User: The target is an RNA polymerase sigma-70 factor from Actinomycetes, possibly just one domain: MLRDVLGFHATEVAGMLGTSVDSVKSALKRARAGLRQAAYEAPAAGSPEEDALVAKFVRAWESADVDGLVALLTDDVFVSMPPMPFEYRGRDVVARFCACLFQAGRRFDLVPARANGQPAFGAYLRDPSGVRHGTGLYVLTLTADRIAAMTRFDDSVLPAFGLPPSLPATSSSGP

The starting design is a 64-residue minibinder: HKSSEERLFEIATRFPVMLDSGGSAQAGYDYLKSVDISSMTPDVKRQFERILEAAKELAERANQ

Computed backbone of the complex, before any changes:
């Protein structure tokens, strides 16, 4: 009962996940297969629908706006972190996970990428010095106008997606 | 008082949070090794042990 409410449960391990594009693609195909097959399809890549959802996600994530993130999620959203053998399922549990990431004043910048044809982002942890350090890749699985899954890969995959290990300080990057 | 499942959530979530906060996979694995799970239910212990093994493999890969 409590485990179901928390949405934290064991999953079948996908085997050892490599750092290649193919390994990431395989994990994302598995995440997609875990969705209910619904009448809802992912918005077309680069469509106004995709762009609008992605813009809301990026704004909420970079501002640590957990309520804004929750508004974008499906009821049965899940977060997975291959090869870790568990996932967070349900809006409330995913909100708790996101809140944990943003604790201690942690803030991230997101750099857009594409993985398996899906919106993806290198996440870069802001440092007091102004340098931003790559910590992982987040890939969104969309259905209609909502986020149905988020898949996190550690920073070792960033080079395969053309993403740098760090971003330089932004002291001169005004509007 | 926290259930075994709630404790596992907090312990397991520490790993991705450590990675996202600039920690290493080795530091995350070392943390998990330090956790006393003797009072947890058998189902939760099994889940924890699978998480620990996955973290070990990530730490070993990062060291190569």
């Amino acid at each position: 009962m409590l485990r179901d409410v928390l949405g934290f449960h064991a999953t079948e391990v996908a085997g050892m996940l490599g750092t290649s594009v193919d390994s990431v693609k395989s994990a994302l195909k598995r995440a997609r297969a875990g969705l209910r097959q619904a009448a809802y399809e992912a918005p077309a890549a680069g469509s106004p629908e995709e762009d609008a959802l992605v813009a809301k996600f990026v704004r909420a994530w970079e501002s640590a706006d957990v309520d804004g993130l929750v508004a974008l999620l499906t009821d049965d959203v899940f977060v997975s972190m291959p090869p870790m053998p568990f996932e967070y399922r349900g809006r409330d549990v995913v909100a708790r996970f996101c809140a944990c990431l943003f604790q201690a004043g942690r803030r991230f910048d997101l750099v857009p990428a594409r993985a398996n044809g899906q919106p993806a982002f290198g996440a870069y942890l802001r440092d007091p010095s102004g340098v931003r350090h790559g910590t992982g890749l987040y890939v969104l699985t969309l259905t209609a106008d909502r986020i149905a899954a988020m898949t996190r890969f550690d920073d070792s995959v960033l080079p395969a997606f053309g993403l740098p290990p760090s971003l330089p300080a932004t002291s001169s990057s005004g509007p | 008082h926290k259930s075994s499942e709630e404790r596992l959530f907090e312990i397991a979530t520490r790993f991705p949070v450590m990675l996202d906060s600039g920690g290493s996979a080795q530091a995350g694995y070392d943390y998990l090794k330090s956790v006393d799970i003797s009072s947890m239910t058998p189902d939760v212990k099994r889940q924890f042990e699978r998480i620990l093994e996955a973290a070990k493999e990530l730490a070993e890969r990062a060291n190569q």

Where do they meet?

Expert: Binder helix 1 lies across target F8, M81, M84, Y88, F97, C100 and L101 and reaches R152. Helix 3 rests on target F8 and the P83–F86 loop. All structures and binding effects here come from calculation, not experiment. Each variant is compared with its parent, the best design so far.

User: What does L58K do in binder helix 3?

Expert: It is predicted to diminish binding. Leucine packs against target P83 and M84, whereas lysine forms a salt bridge with target D154. Here, that apparently fails to repay the lost packing.

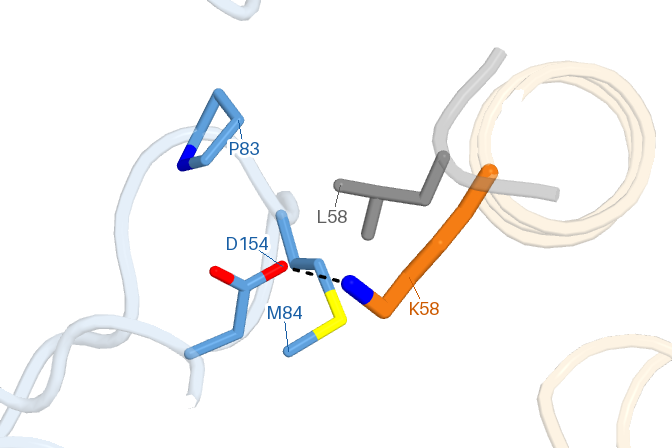
L58K beside target P83, M84 and D154, with old side chains gray, new ones orange and target residues blue. The close-ups each come from a single predicted structure, whose polar contacts are dashed; a bond that most other predictions lack is treated as absent in the text.

User: And A12V in helix 1?

Expert: Predicted binding is essentially unchanged. Alanine grazes target F86 and Y88, while the larger valine reaches target F8 without evident benefit. The parent stays.

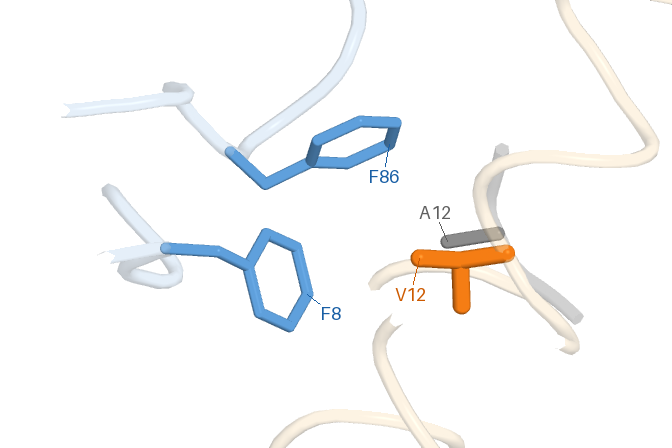
A12V with target F8 and F86.

User: What about L8I, also in helix 1?

Expert: It ranks lower. Leucine packs against target F8, but isoleucine only brushes target L6. Branching nearer the backbone probably gives a poorer fit.

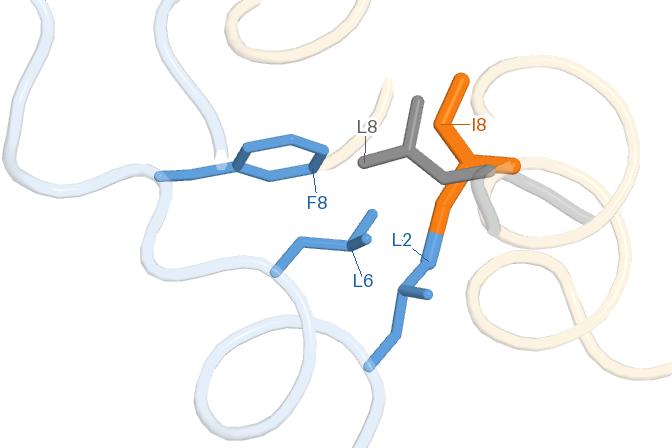
L8I with target L2, L6 and F8.

User: Suppose A12L, D20T and Q47W come together?

Expert: The calculation disfavors them. Binder L12 and W47 both gain packing on target F8, but binder L8 loses it. In helix 1, T20 keeps only target R152, giving up aspartate's salt bridge there and its contacts with target L101, F108 and Y138.

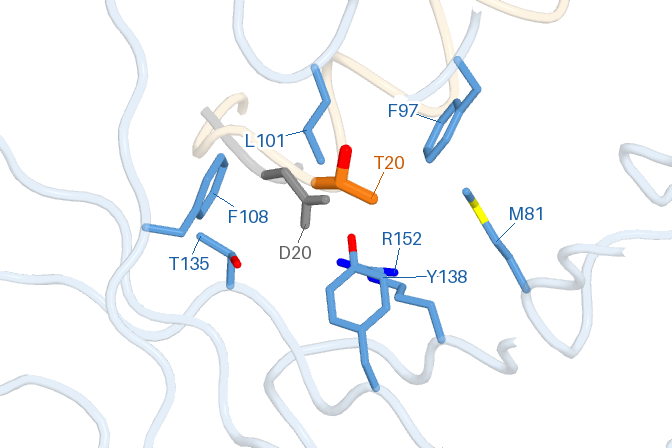
D20T with target residues including L101, F108, Y138 and R152.

User: How does E5Q fare, early in helix 1?

Expert: It is predicted to boost binding and becomes the parent. Glutamate has no stable contact and glutamine merely skims target V5 and L6, so contacts leave the gain unexplained.

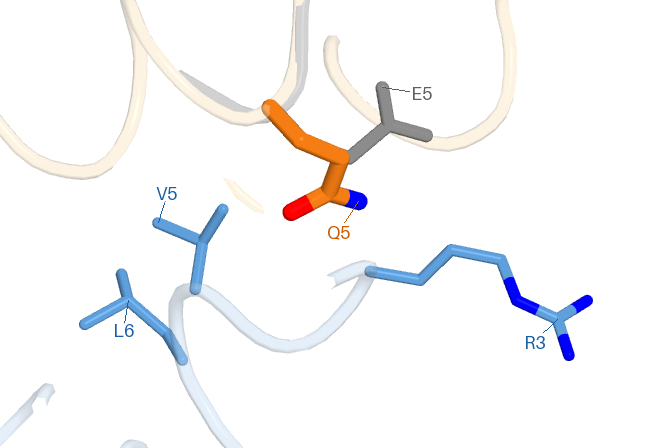
E5Q with target R3, V5 and L6.

User: What about E6N, L19I and E53Y?

Expert: This is a poorer predicted binder. Binder N6 replaces a salt bridge to target R96 with a hydrogen bond, possibly a weaker link. Binder I19 gains packing on target M84, and position 53 makes no lasting contact either way.

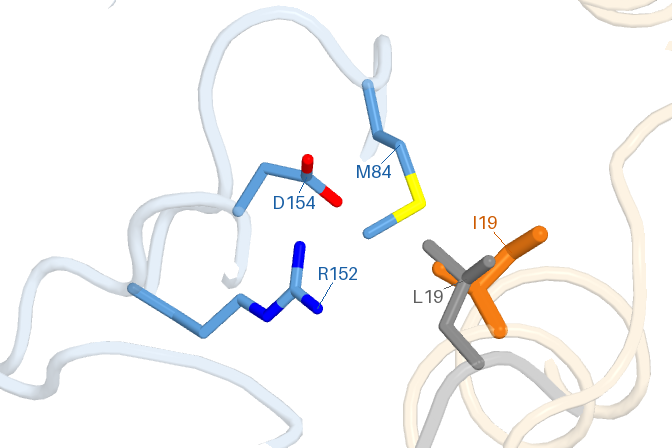
L19I with target M84, R152 and D154.

User: And S21T, at the end of helix 1?

Expert: Predicted binding is reduced. Serine hydrogen-bonds to target R106, whereas threonine only packs against it, and binder D20 loses target F108. The extra methyl may disturb the local fit.

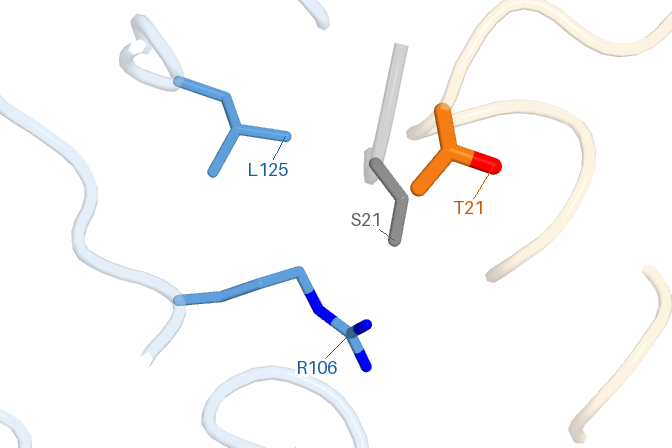
S21T with target R106 and L125.

User: What happens with I51M in helix 3?

Expert: It ranks far lower. Isoleucine spans target F8 and F86, while methionine keeps only F86, and binder Q47 also loses target F8. The flexible chain may seat this helix less well.

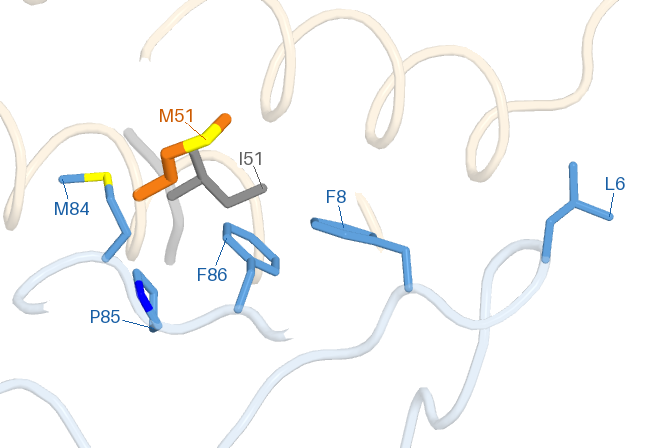
I51M with target residues including F8, P85 and F86.

User: How about P16N, D20L and L58K?

Expert: Predicted binding is greatly improved, and all three enter the parent. Binder N16 keeps target M81, loses F97 and hydrogen-bonds to Y88. Binder L20 gives up aspartate's salt bridge to target R152 but packs among M81, F97, L101 and R152, a largely nonpolar pocket that plausibly suits leucine. Binder K58 pairs with target D154, though it was disfavored alone. No substitution can be credited individually.

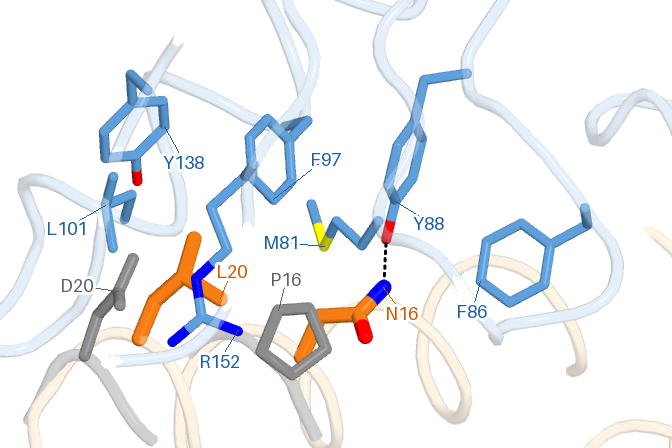
D20L and P16N with target residues including M81, Y88, F97 and L101.

User: What do V17R, L20Y and I51L do?

Expert: They are predicted to diminish binding sharply. Binder R17 trades valine's packing on target C100 and L101 for a place beside the likewise positive R106. Binder Y20 gains hydrogen bonds but loses target M81 and F97, and binder L51 loses target F8.

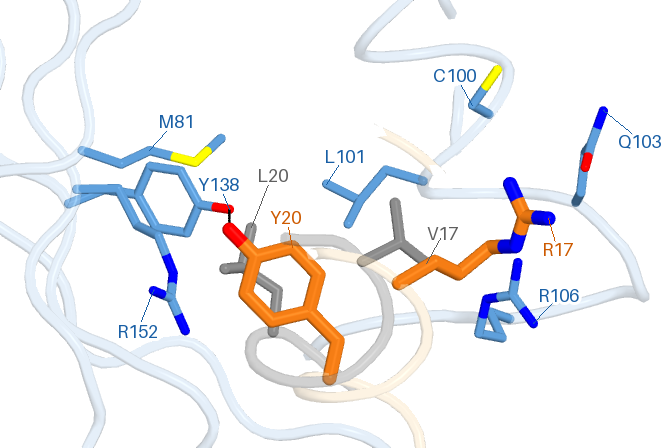
L20Y and V17R with target residues including M81, C100, L101 and R106.

User: And Q47K, I51V and K58E, all in helix 3?

Expert: The variant ranks about level, so the parent stays. Binder K47 adds a salt bridge to target D4, while binder E58 turns attraction to target D154 into likely repulsion; these may offset. Binder V51 retains target F8 and F86.

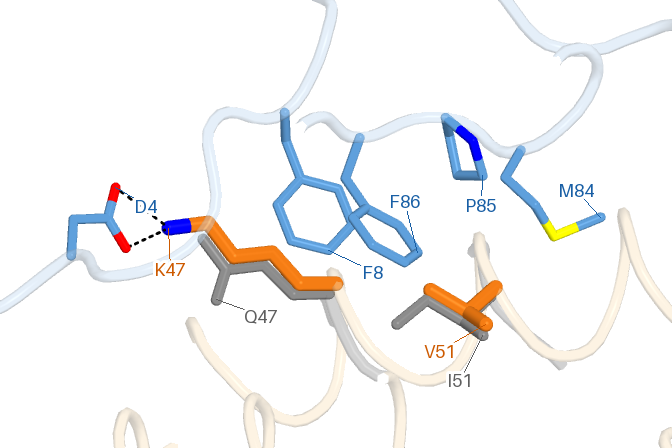
I51V and Q47K with target residues including D4, F8 and F86.

User: What about F9A, L20Q and E57M?

Expert: This is a much poorer predicted binder. Binder F9 touches target V5, L6, Y88, V93 and R96, but alanine keeps only L6. Polar binder Q20 loses target M81 and F97. Binder M57 removes a negative charge near target E12, apparently too little compensation.

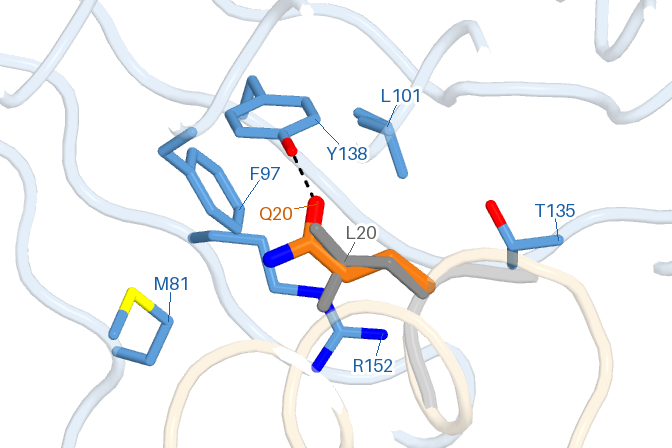
L20Q with target residues including M81, F97 and Y138.

User: How do L19W, L20I and E57P fare?

Expert: They rank lower, although binder W19 gains target M84 and D154, and binder I20 keeps leucine's packing partners and adds F108. Binder P57 makes no stable contact, and proline may distort helix 3.

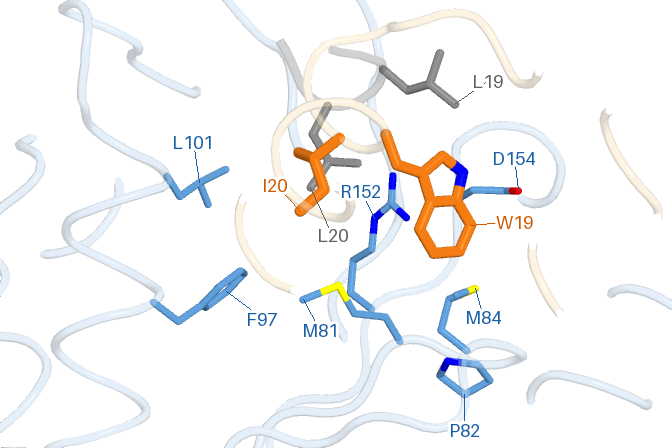
L20I and L19W with target residues including M84, F97, L101 and D154.

User: And E6D alone?

Expert: The calculation disfavors it. The salt bridge to target R96 disappears, as does binder Q5's hydrogen bond to target D4. Aspartate keeps the charge but is probably too short.

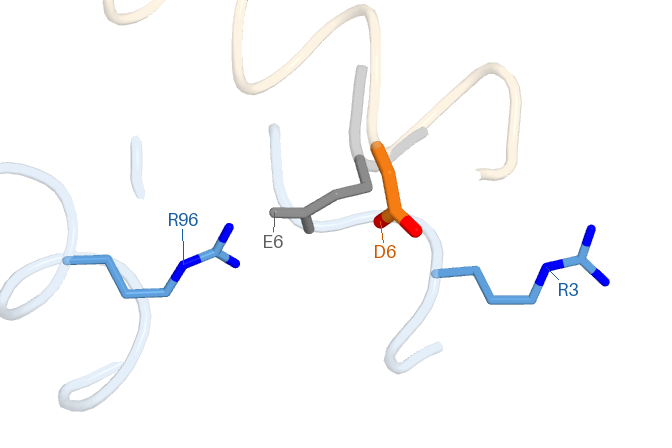
E6D with target R3 and R96.

User: What about F9L, L20F and I51Y?

Expert: Predicted binding barely changes, and the parent stays. Binder L9 loses target V5, L6 and R96, and binder Y51 exchanges target F8 for M84 and P85. Binder F20 keeps leucine's partners and adds target Y138 and M150, perhaps balancing those losses.

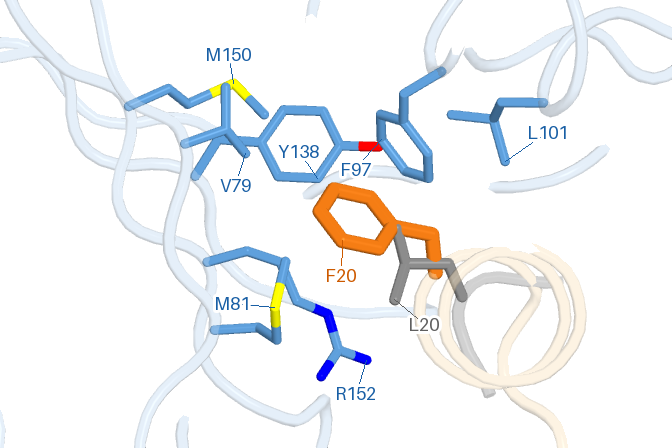
L20F with target residues including F97, Y138 and M150.

User: And V17E, L20M and R61Q?

Expert: Predicted binding is reduced. Binder E17 gains a salt bridge to target R106 but loses L101. Binder M20 exchanges target M81 for Y138, and binder Q61 swaps packing on target L17 for a hydrogen bond to G15's backbone.

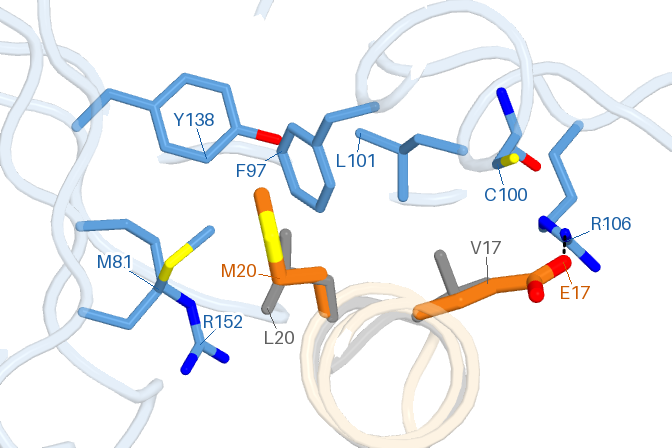
L20M and V17E with target residues including M81, L101, R106 and Y138.

User: What if L20M comes with Q5E and M40L?

Expert: That ranks about the same, leaving the parent in place. Binder M20 again holds target F97 and L101, binder E5 loses target D4, and loop position 40 has no lasting contact. Methionine seems tolerable, pointing to V17E or R61Q for the previous drop.

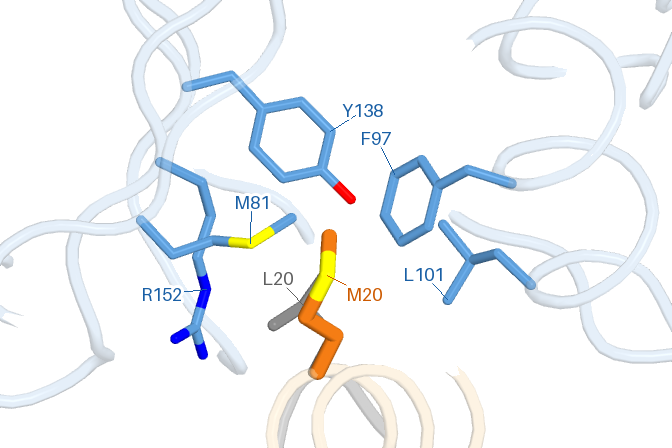
L20M with target M81, F97, L101, Y138 and R152.

User: What does L20T do alone?

Expert: It is predicted to diminish binding. Threonine keeps target L101 and R152 but loses M81 and F97, suggesting it is too small and polar for this pocket.

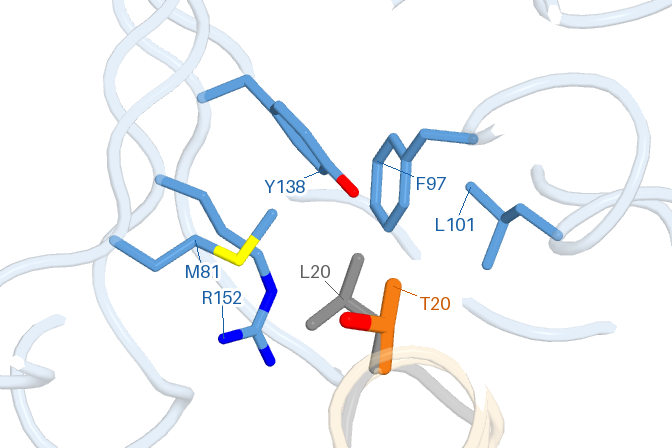
L20T with target M81, F97, L101, Y138 and R152.

User: And F9L, G22E and I51L?

Expert: They rank far lower. Binder L9 again loses target V5, L6 and R96, and binder L51 leaves both target F8 and F86 for P85. In the binder's loop, E22 finds no stable partner. The thinner packing may explain the drop.

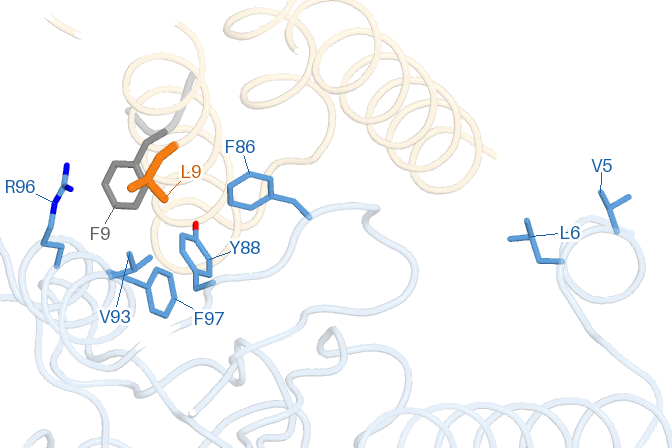
F9L with target residues including V5, L6, Y88, V93 and R96.

User: Which design is best overall?

Expert: The one carrying E5Q, P16N, D20L and L58K, a far better predicted binder than the start, with a confidently modelled interface: HKSSQERLFEIATRFNVMLLSGGSAQAGYDYLKSVDISSMTPDVKRQFERILEAAKEKAERANQ

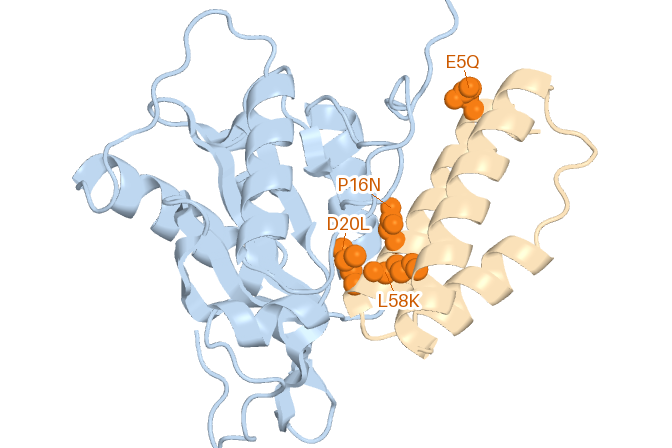
The final complex, with the target pale blue, the binder pale orange and side chains that differ from the start as orange spheres.

User: What does this target want from a binder?

Expert: The predictions favor well-fitted nonpolar side chains on both helices. At binder position 20, leucine fills the pocket of target M81, F97 and L101. Phenylalanine and methionine are tolerated in some combinations, while threonine is disfavored. The best design also keeps binder L8 against target F8, F9 beside target Y88 and V93, and V17 on target C100 and L101. Binder I51 spans target F8 and F86; valine and tyrosine hold level in combinations, but variants with methionine or leucine there rank far lower.

Among polar binder residues, the calculation favors glutamine at 5 and a glutamate at 6 long enough to reach target R96. Binder N16, bonded to target Y88, and K58, paired with target D154, are supported only together with L20. The predictions argue against trading packing for a salt bridge alone, and, from combined substitutions, against charge at binder position 17, alanine at 9 and proline within helix 3.